The target was the bacterial molybdopterin synthase sulfur carrier subunit, a small protein that delivers sulfur during molybdenum cofactor synthesis. The site ran across its strands and neighbouring loops, combining exposed hydrophobic side chains with charged ones. The binder was an antibody Fv, numbered here sequentially along each chain. All structures and binding outcomes came from computational prediction, not measurement.

Target: MADIEVRTYATLLKYLPGLDLKEGKKISAKEGLTIQGLLHQLGIPEKETKIIIVNGVHAELSCLLKDGDRVAIFPPVAGGAS

Starting Fv: VH: EVKLVESGGGLVQPGGSLKLSCAASGITISSYNMSWVRQTPEKRLEWVAYISDDGSKIYYPDTVKGRFTISRDNAKNSLYLQMSSLRSEDTAMYYCARNSDDWFPWDAMDVWGAGTTVTVSS VL: DIQMTQSPSSLSASLGGKVTITCKASQDIRKTLAWYQHKPGKGPRLLIQYALVLEPDIPSRFTGSGSGRDYSFSISNLEPEDIAIYYCLQGGNPSTFGGGTQLEIK

Backbone model:
């Protein structure tokens, strides 16, 4: 099991209710979980995401997650849809 | 409304010192990493200092290392830049900036002040 | 240190038109790149981060793209308010800016 932190932005906030203002939501994940698998586990449609940042750098959906990873998930417009 | 207001700029001779201040309002800066960035007369932007939210990590580029000191006083909601051994190439508009995300160091800066001018001239 | 080469240094275009500005990094920066607009008398304004993520309240006529070392920024349907200097920034230790692009509109 790996413990990761996930933060969503803008329109994706609805998929992580109760998200801490300073810290991400802590998620326990089985070994070998990919970013694609994480999105499915959280119920986040891939089409609503534009870029996913793991530990400060862009990561592909096939990227394997490991213990201590910080995952930031951005929509096509990071709150600028107004 | 989030605001950053710089002060303390002015005219100084080479070799002199100045201390810049940045007062924040509308946010509590203790939650954010902070930076100083300058714009030269040639309109180039240069990062000149970074300090983490708790002050435990501080970075400078080689161009100012040893001459500039960034500090913060989270209780006063303020950021500072102590500049010493000033040179003509330090002439610039100096901006205080908030890094956009406390999660990743070196993230973009999403809130900026309007700047304070430092002129180093005989 | 990562160097950013921004092109062109200045640009003139017509209202309603489109312009493209590029930044090339000296090494792969994995989309850790931001674009800024800077107008006189104000602080820079963050437009785009992570190469392609538009900030809140920024019109969709601003777009970013690229990967690796090569990044592009475009403004379509140019408006008079777009007159500014534009900069890229790579996020890293240390962070470095491109040289800037002055945009003029006729």

At the outset, heavy-chain CDR-H3 reached target R7, Y9, K22 and the strand carrying R70 to A72. Light-chain CDR-L1 lay against target V57 and H58, and CDR-L2 against K50, I51, I53, F74 and A78. Each mutant was compared with the parent, the best design up to that point.

## Mutant 1

Heavy-chain D102E with light-chain K31W and T32L was predicted to impair binding severely. D102 had formed salt bridges with target R7 and K22, K31 had rested on I51 and H58, and T32 on V57. All three side chains grew, so crowding was plausible, but the mutant could not be placed reliably.

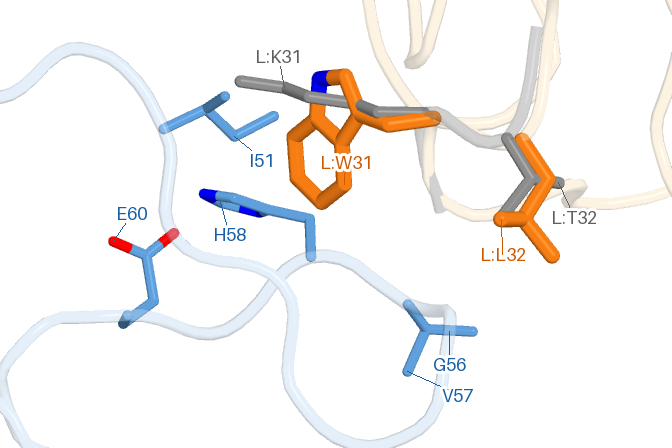
Light-chain K31W and T32L overlaid on the parent's pose, with old side chains gray, new ones orange, and target residues including I51, V57 and H58 blue. Only one of the repeated predictions is pictured each time, with dashes for its possible hydrogen bonds; the text goes by what most predictions agree on, which may be fewer bonds.

## Mutant 2

With light-chain R30Q alone, the modelled interface deteriorated sharply. R30 had covered target V57 and hydrogen-bonded to the backbone of H58. Glutamine keeps the same main chain, yet no dependable pose emerged, suggesting that arginine's reach or charge mattered.

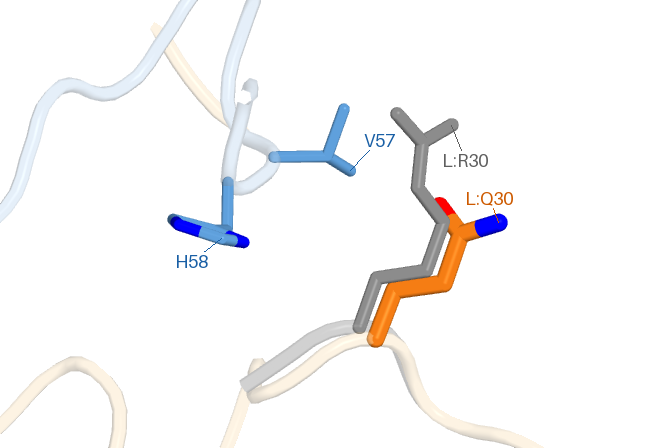
Light-chain R30Q overlaid on the parent's pose, beside target V57 and H58.

## Mutant 3

Light-chain G92R was predicted to improve binding. The glycine in CDR-L3 had made no lasting contact, whereas arginine lay against target V57, probably shielding the valine with its aliphatic stem. This mutant became the parent.

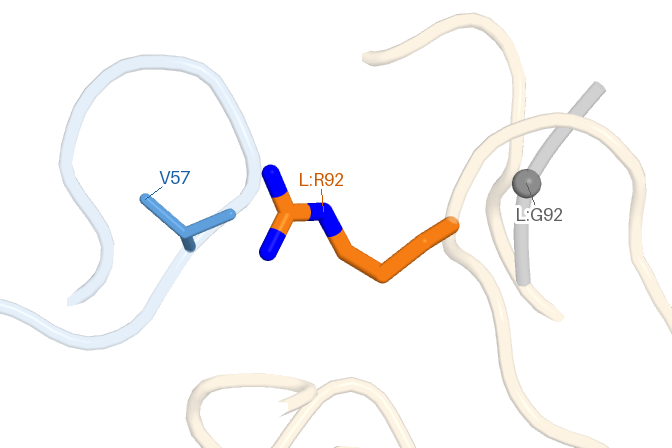
Light-chain G92R beside target V57.

## Mutant 4

Heavy-chain S100D with light-chain R30K and Y50H was expected to hurt badly. S100 had no regular target contact, but R30 had held target V57 and H58, and Y50 had covered I53 and F74. Lysine's positive charge did not preserve a convincing pose, though the other replacements prevented a clean test.

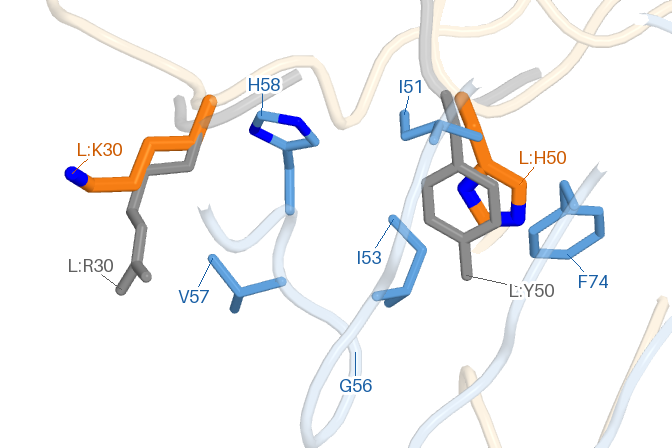
Light-chain Y50H and R30K near target I53, V57, H58 and F74.

## Mutant 5

Heavy-chain F104D weakened the modelled interaction. The phenyl ring had lain across target I53, N55, G56, R70 and A72, while aspartate only grazed N55, G56 and R70. Nearby, heavy-chain D101 lost its hydrogen bond to target Y9. A short, charged side chain probably suited this partly hydrophobic patch poorly.

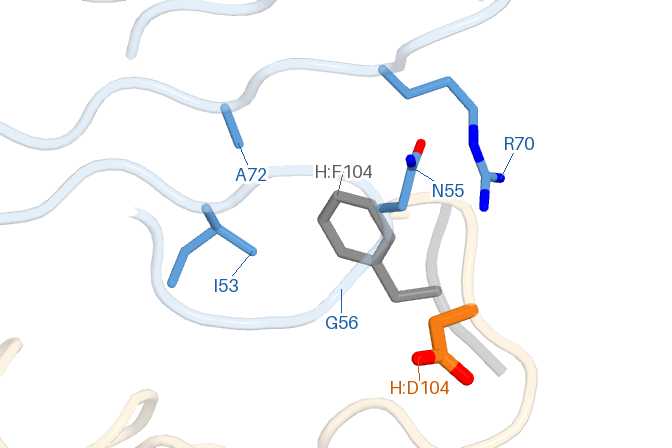
Heavy-chain F104D near target I53, N55, G56, R70 and A72.

## Mutant 6

Light-chain L52Y was predicted to destabilize the complex greatly. Leucine had touched both target K50 and I51, but tyrosine kept only K50. The compact, branched side chain apparently fitted against I51 in a way that the longer, flat ring could not.

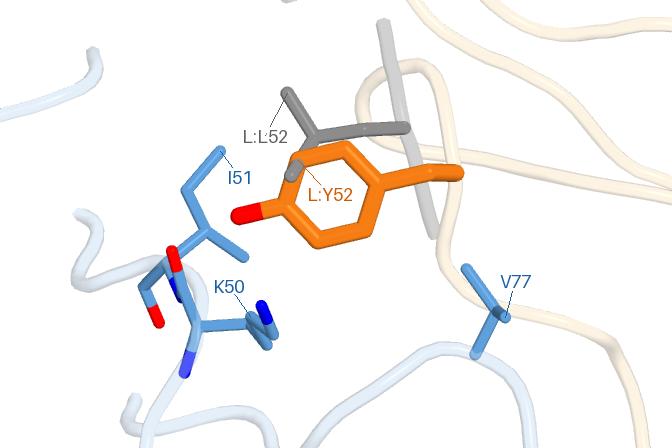
Light-chain L52Y near target K50, I51 and V77.

## Mutant 7

When heavy-chain F104Y was combined with light-chain K31H and R92Y, the modelled interaction became far weaker. The old residues had covered target I53 and A72, I51 and H58, and V57, respectively. With no trustworthy pose, the loss could not be traced to any one of them.

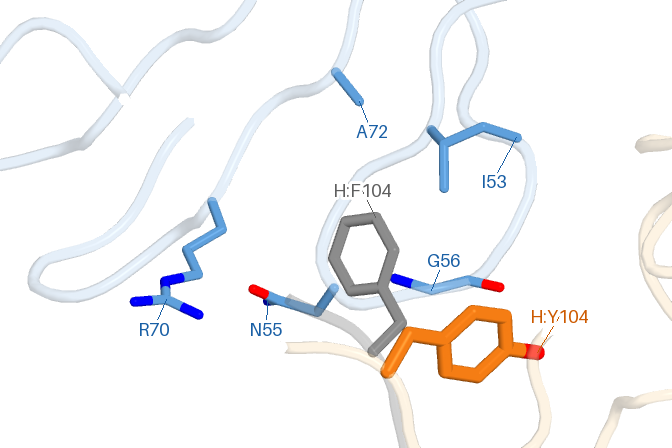
Heavy-chain F104Y overlaid on the parent's pose, near target I53, G56, R70 and A72.

## Mutant 8

Light-chain Y50S, L54A and R92E were together expected to hurt considerably. Serine removed the ring covering target I53 and F74, alanine shortened a side chain that had brushed A78, and glutamate brought a negative charge beside V57. Lost hydrophobic cover was a reasonable suspect, although the binding geometry was uncertain.

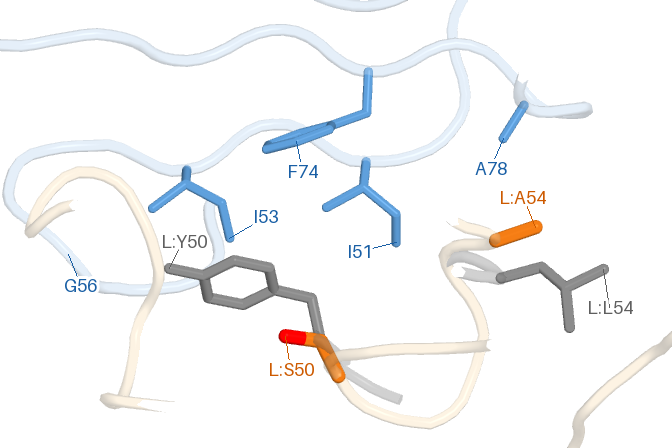
Light-chain Y50S and L54A near target I53, F74 and A78.

## Mutant 9

The modelled interface deteriorated markedly with heavy-chain F104S and light-chain T32F and V53L. Neither S104 nor F32 held a steady contact, although L53 added target I51 to F74. The Fv settled differently, and light-chain R30 lost both target V57 and its main-chain hydrogen bond with H58. The phenyl ring may have been too large for position 32.

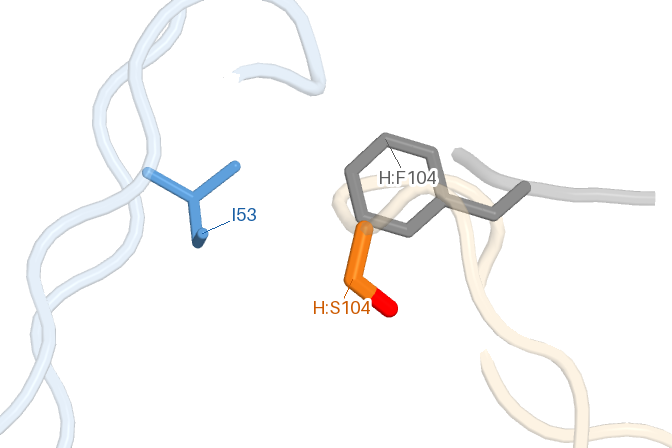
Heavy-chain F104S near target I53, with the parent overlaid on the mutant's pose.

## Mutant 10

Heavy-chain D102P with light-chain V53I and L54F was predicted to stabilize the complex. Proline traded a salt bridge with target R7 for packing against L21 and K22, and heavy-chain D101 also let go of R7. Light-chain I53 reached target K50, I51, P76 and A78 as well as F74, the valine's only partner. F54, where leucine had merely skimmed A78, touched V77 and made main-chain hydrogen bonds with P76 and A78.

Broader nonpolar contact seemed to outweigh the lost salt bridges, though no replacement could be credited alone. All three were carried forward.

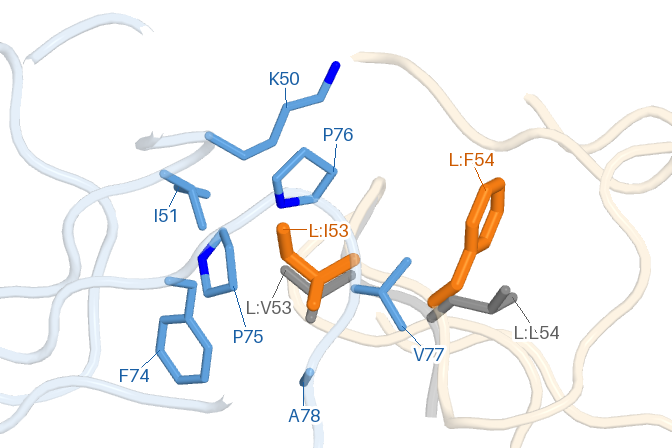
Light-chain V53I and L54F near target K50, I51 and F74 to A78.

## Mutant 11

Light-chain K31D, I53G and F54L were predicted to impair binding heavily. Glycine removed the side chain spanning target I51, F74 and P76, aspartate reversed the charge beside I51 and H58, and leucine replaced the ring next to V77. Any of these could have contributed, and no credible pose remained to inspect.

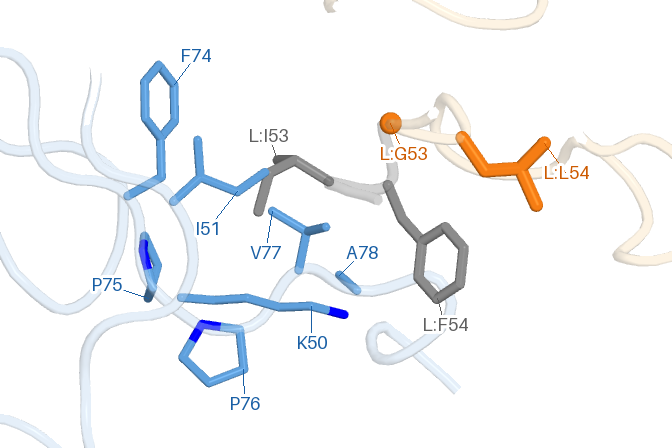
Light-chain I53G and F54L near target K50, I51 and F74 to A78.

## Mutant 12

Heavy-chain S30Q, W103T and F104Q made the modelled interaction much weaker. S30 had only grazed target K22, and F104 had covered I53 and A72. W103 had spread over E5 to R7, G24 and R70 to A72, an area threonine could hardly fill. That was the likeliest cause, but the pose was too uncertain to tell.

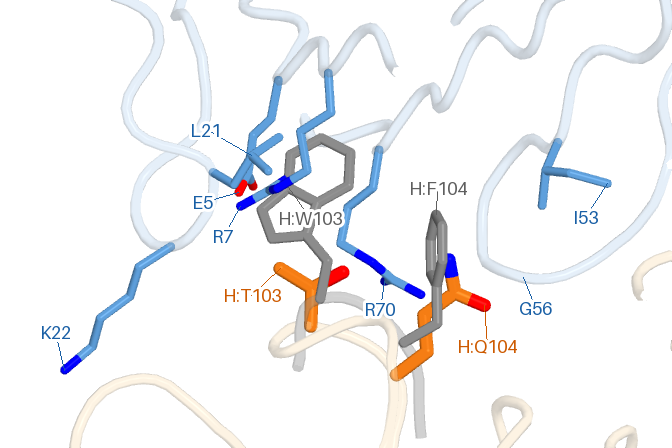
Heavy-chain W103T and F104Q near target E5, R7, K22, I53 and R70.

## Mutant 13

Heavy-chain S30D and P102G with light-chain T32G were expected to hurt. D30 made no stable contact, G102 gave up target L21 and K22, and G32 gave up V57. The Fv moved, and although heavy-chain D101 regained its salt bridge with target R7, light-chain I53 lost K50 and P76. The glycines probably cost both packing and loop rigidity.

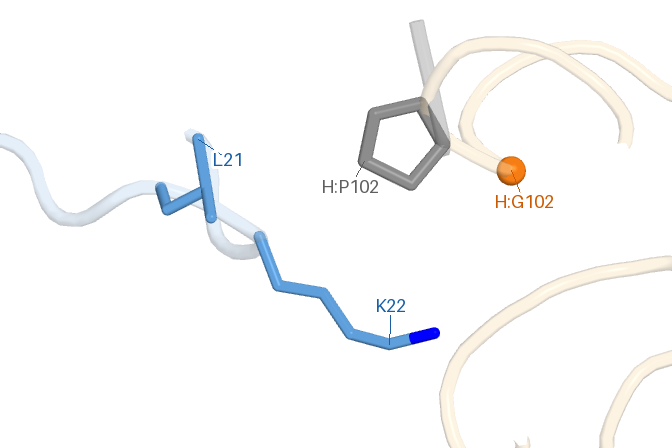
Heavy-chain P102G beside target L21 and K22.

## Mutant 14

A large predicted destabilization followed heavy-chain I29L and N99D with light-chain K31V. Neither heavy-chain position had a steady target contact before or after, and valine kept target I51 and H58, so direct contacts did not explain it. Elsewhere, heavy-chain P102 lost target K22, and light-chain I53 and F54 lost P76, hinting at an indirect effect on the loops.

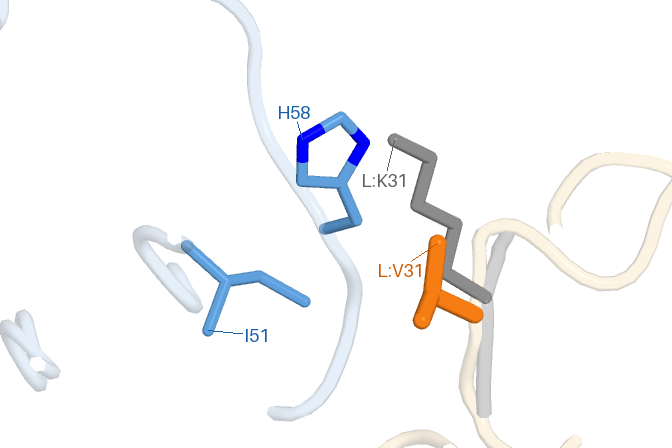
Light-chain K31V beside target I51 and H58.

## Mutant 15

Light-chain K31A, T32V and E55Q left the modelled interface about as good as before. Alanine kept target H58 but lost I51, valine matched threonine's shape against V57, and glutamine gained a hydrogen bond to the backbone of A78. The lysine seemed dispensable in this combination, but the parent was retained.

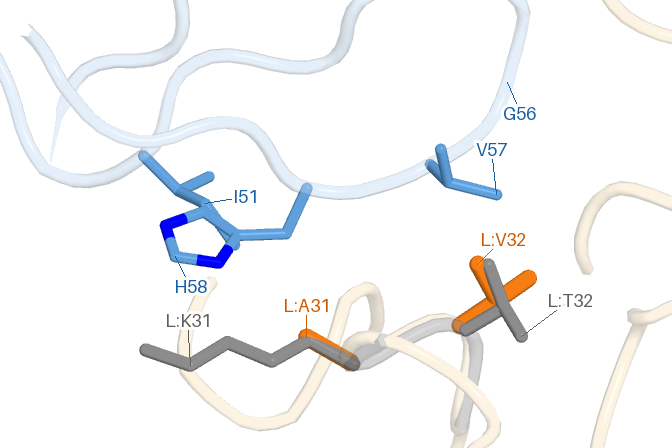
Light-chain K31A and T32V near target I51, G56, V57 and H58.

## Mutant 16

With heavy-chain S31W and light-chain K31L and Y50H, the modelled interface deteriorated. Tryptophan lay against target L21 and K22, which serine had hardly reached. However, leucine lost target I51, and histidine kept F74 while losing I51 and I53. The smaller, more polar ring probably covered that hydrophobic patch less well.

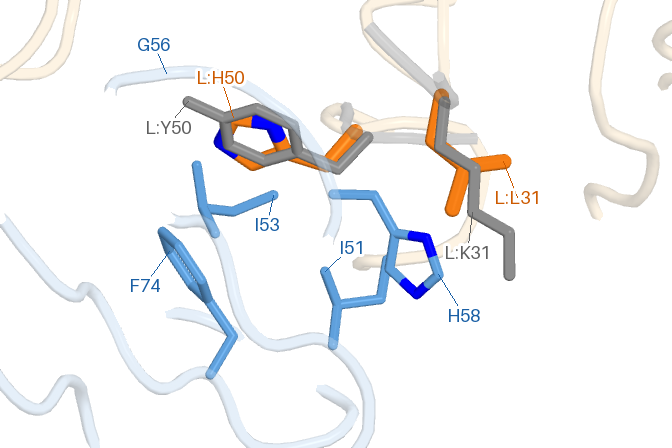
Light-chain Y50H and K31L near target I51, I53, H58 and F74.

## Mutant 17

Heavy-chain S31W and F104Q with light-chain R92F were predicted to improve binding. W31 again covered target L21 and K22, now with light-chain Y50 intact, and F92 took over the contact with V57. Q104 only brushed target Y9, I53, G56, A72 and F74, but heavy-chain P105 gained G56. Heavy-chain W103 gained target E23 while losing a hydrogen bond to the K22 backbone.

The new aromatic contacts may have offset the lost ring at 104, though the effects were not separated. This mutant became the parent.

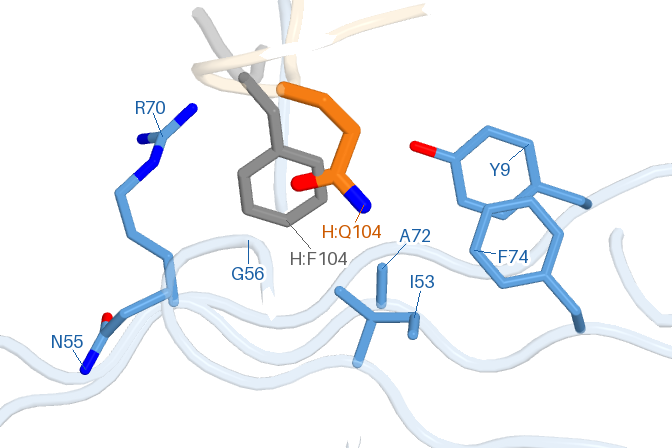
Heavy-chain F104Q near target Y9, I53, G56, A72 and F74.

## Mutant 18

Heavy-chain Q104F with light-chain K31M and F54L weakened the modelled interaction drastically. F104 recovered its packing against target I53, N55, G56 and A72, and methionine kept I51 and H58. But L54 lost the main-chain hydrogen bonds with P76 and A78, and heavy-chain P102, W103 and P105 lost L21, K22 and G56, respectively. The ring at light-chain 54 may have helped position the backbone for those bonds.

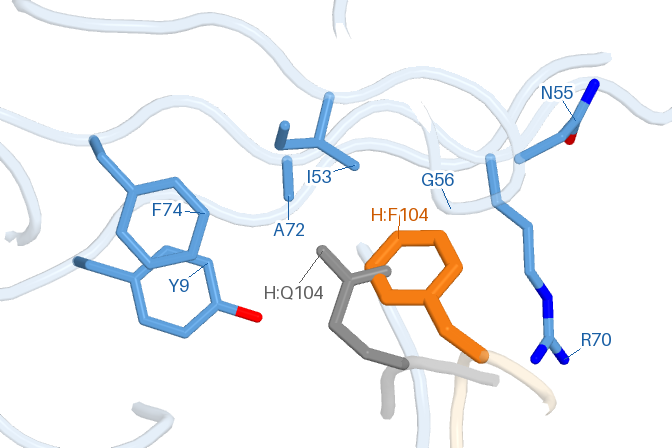
Heavy-chain Q104F near target I53, N55, G56 and A72.

## The resulting design

Mutant 17 was the best overall, with a confidently modelled interface and far better predicted binding than the start. It carried heavy-chain S31W, D102P and F104Q and light-chain V53I, L54F and G92F.

Final Fv: VH: EVKLVESGGGLVQPGGSLKLSCAASGITISWYNMSWVRQTPEKRLEWVAYISDDGSKIYYPDTVKGRFTISRDNAKNSLYLQMSSLRSEDTAMYYCARNSDPWQPWDAMDVWGAGTTVTVSS VL: DIQMTQSPSSLSASLGGKVTITCKASQDIRKTLAWYQHKPGKGPRLLIQYALIFEPDIPSRFTGSGSGRDYSFSISNLEPEDIAIYYCLQGFNPSTFGGGTQLEIK

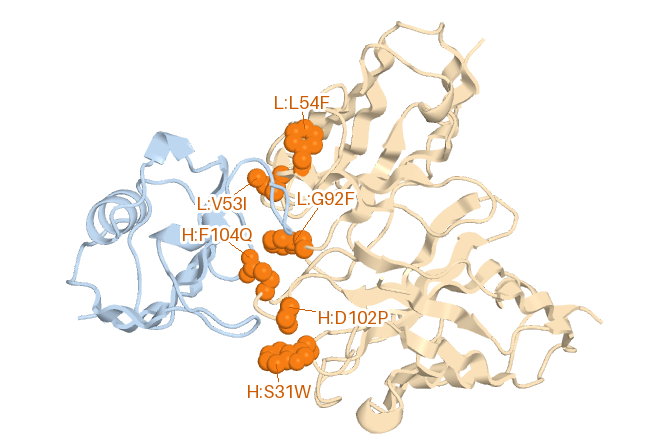
The final complex, with the target pale blue, the binder pale orange and side chains that differ from the start as orange spheres.

The predictions favored broad, well-fitted packing. On the heavy chain, that meant a large aromatic at 103 across target E5 to R7 and R70 to A72, with P102 and W31 against L21 and K22. Salt bridges to target R7 were dispensable. Position 104 accepted phenylalanine or, alongside other replacements, glutamine.

On the light chain, they favored R30 at target V57 and H58, a threonine-sized residue at 32, and arginine or phenylalanine at 92 to cover V57. Y50, L52 and I53 supplied hydrophobic cover around target I51 and F74, while F54 paired its backbone with P76 and A78.

The clearest replacements to avoid, each tested alone, were light-chain R30Q and L52Y and heavy-chain F104D. Less certainly, since they came in combinations, the predictions disfavored shrinking heavy-chain P102 or W103, or light-chain Y50, I53 or F54.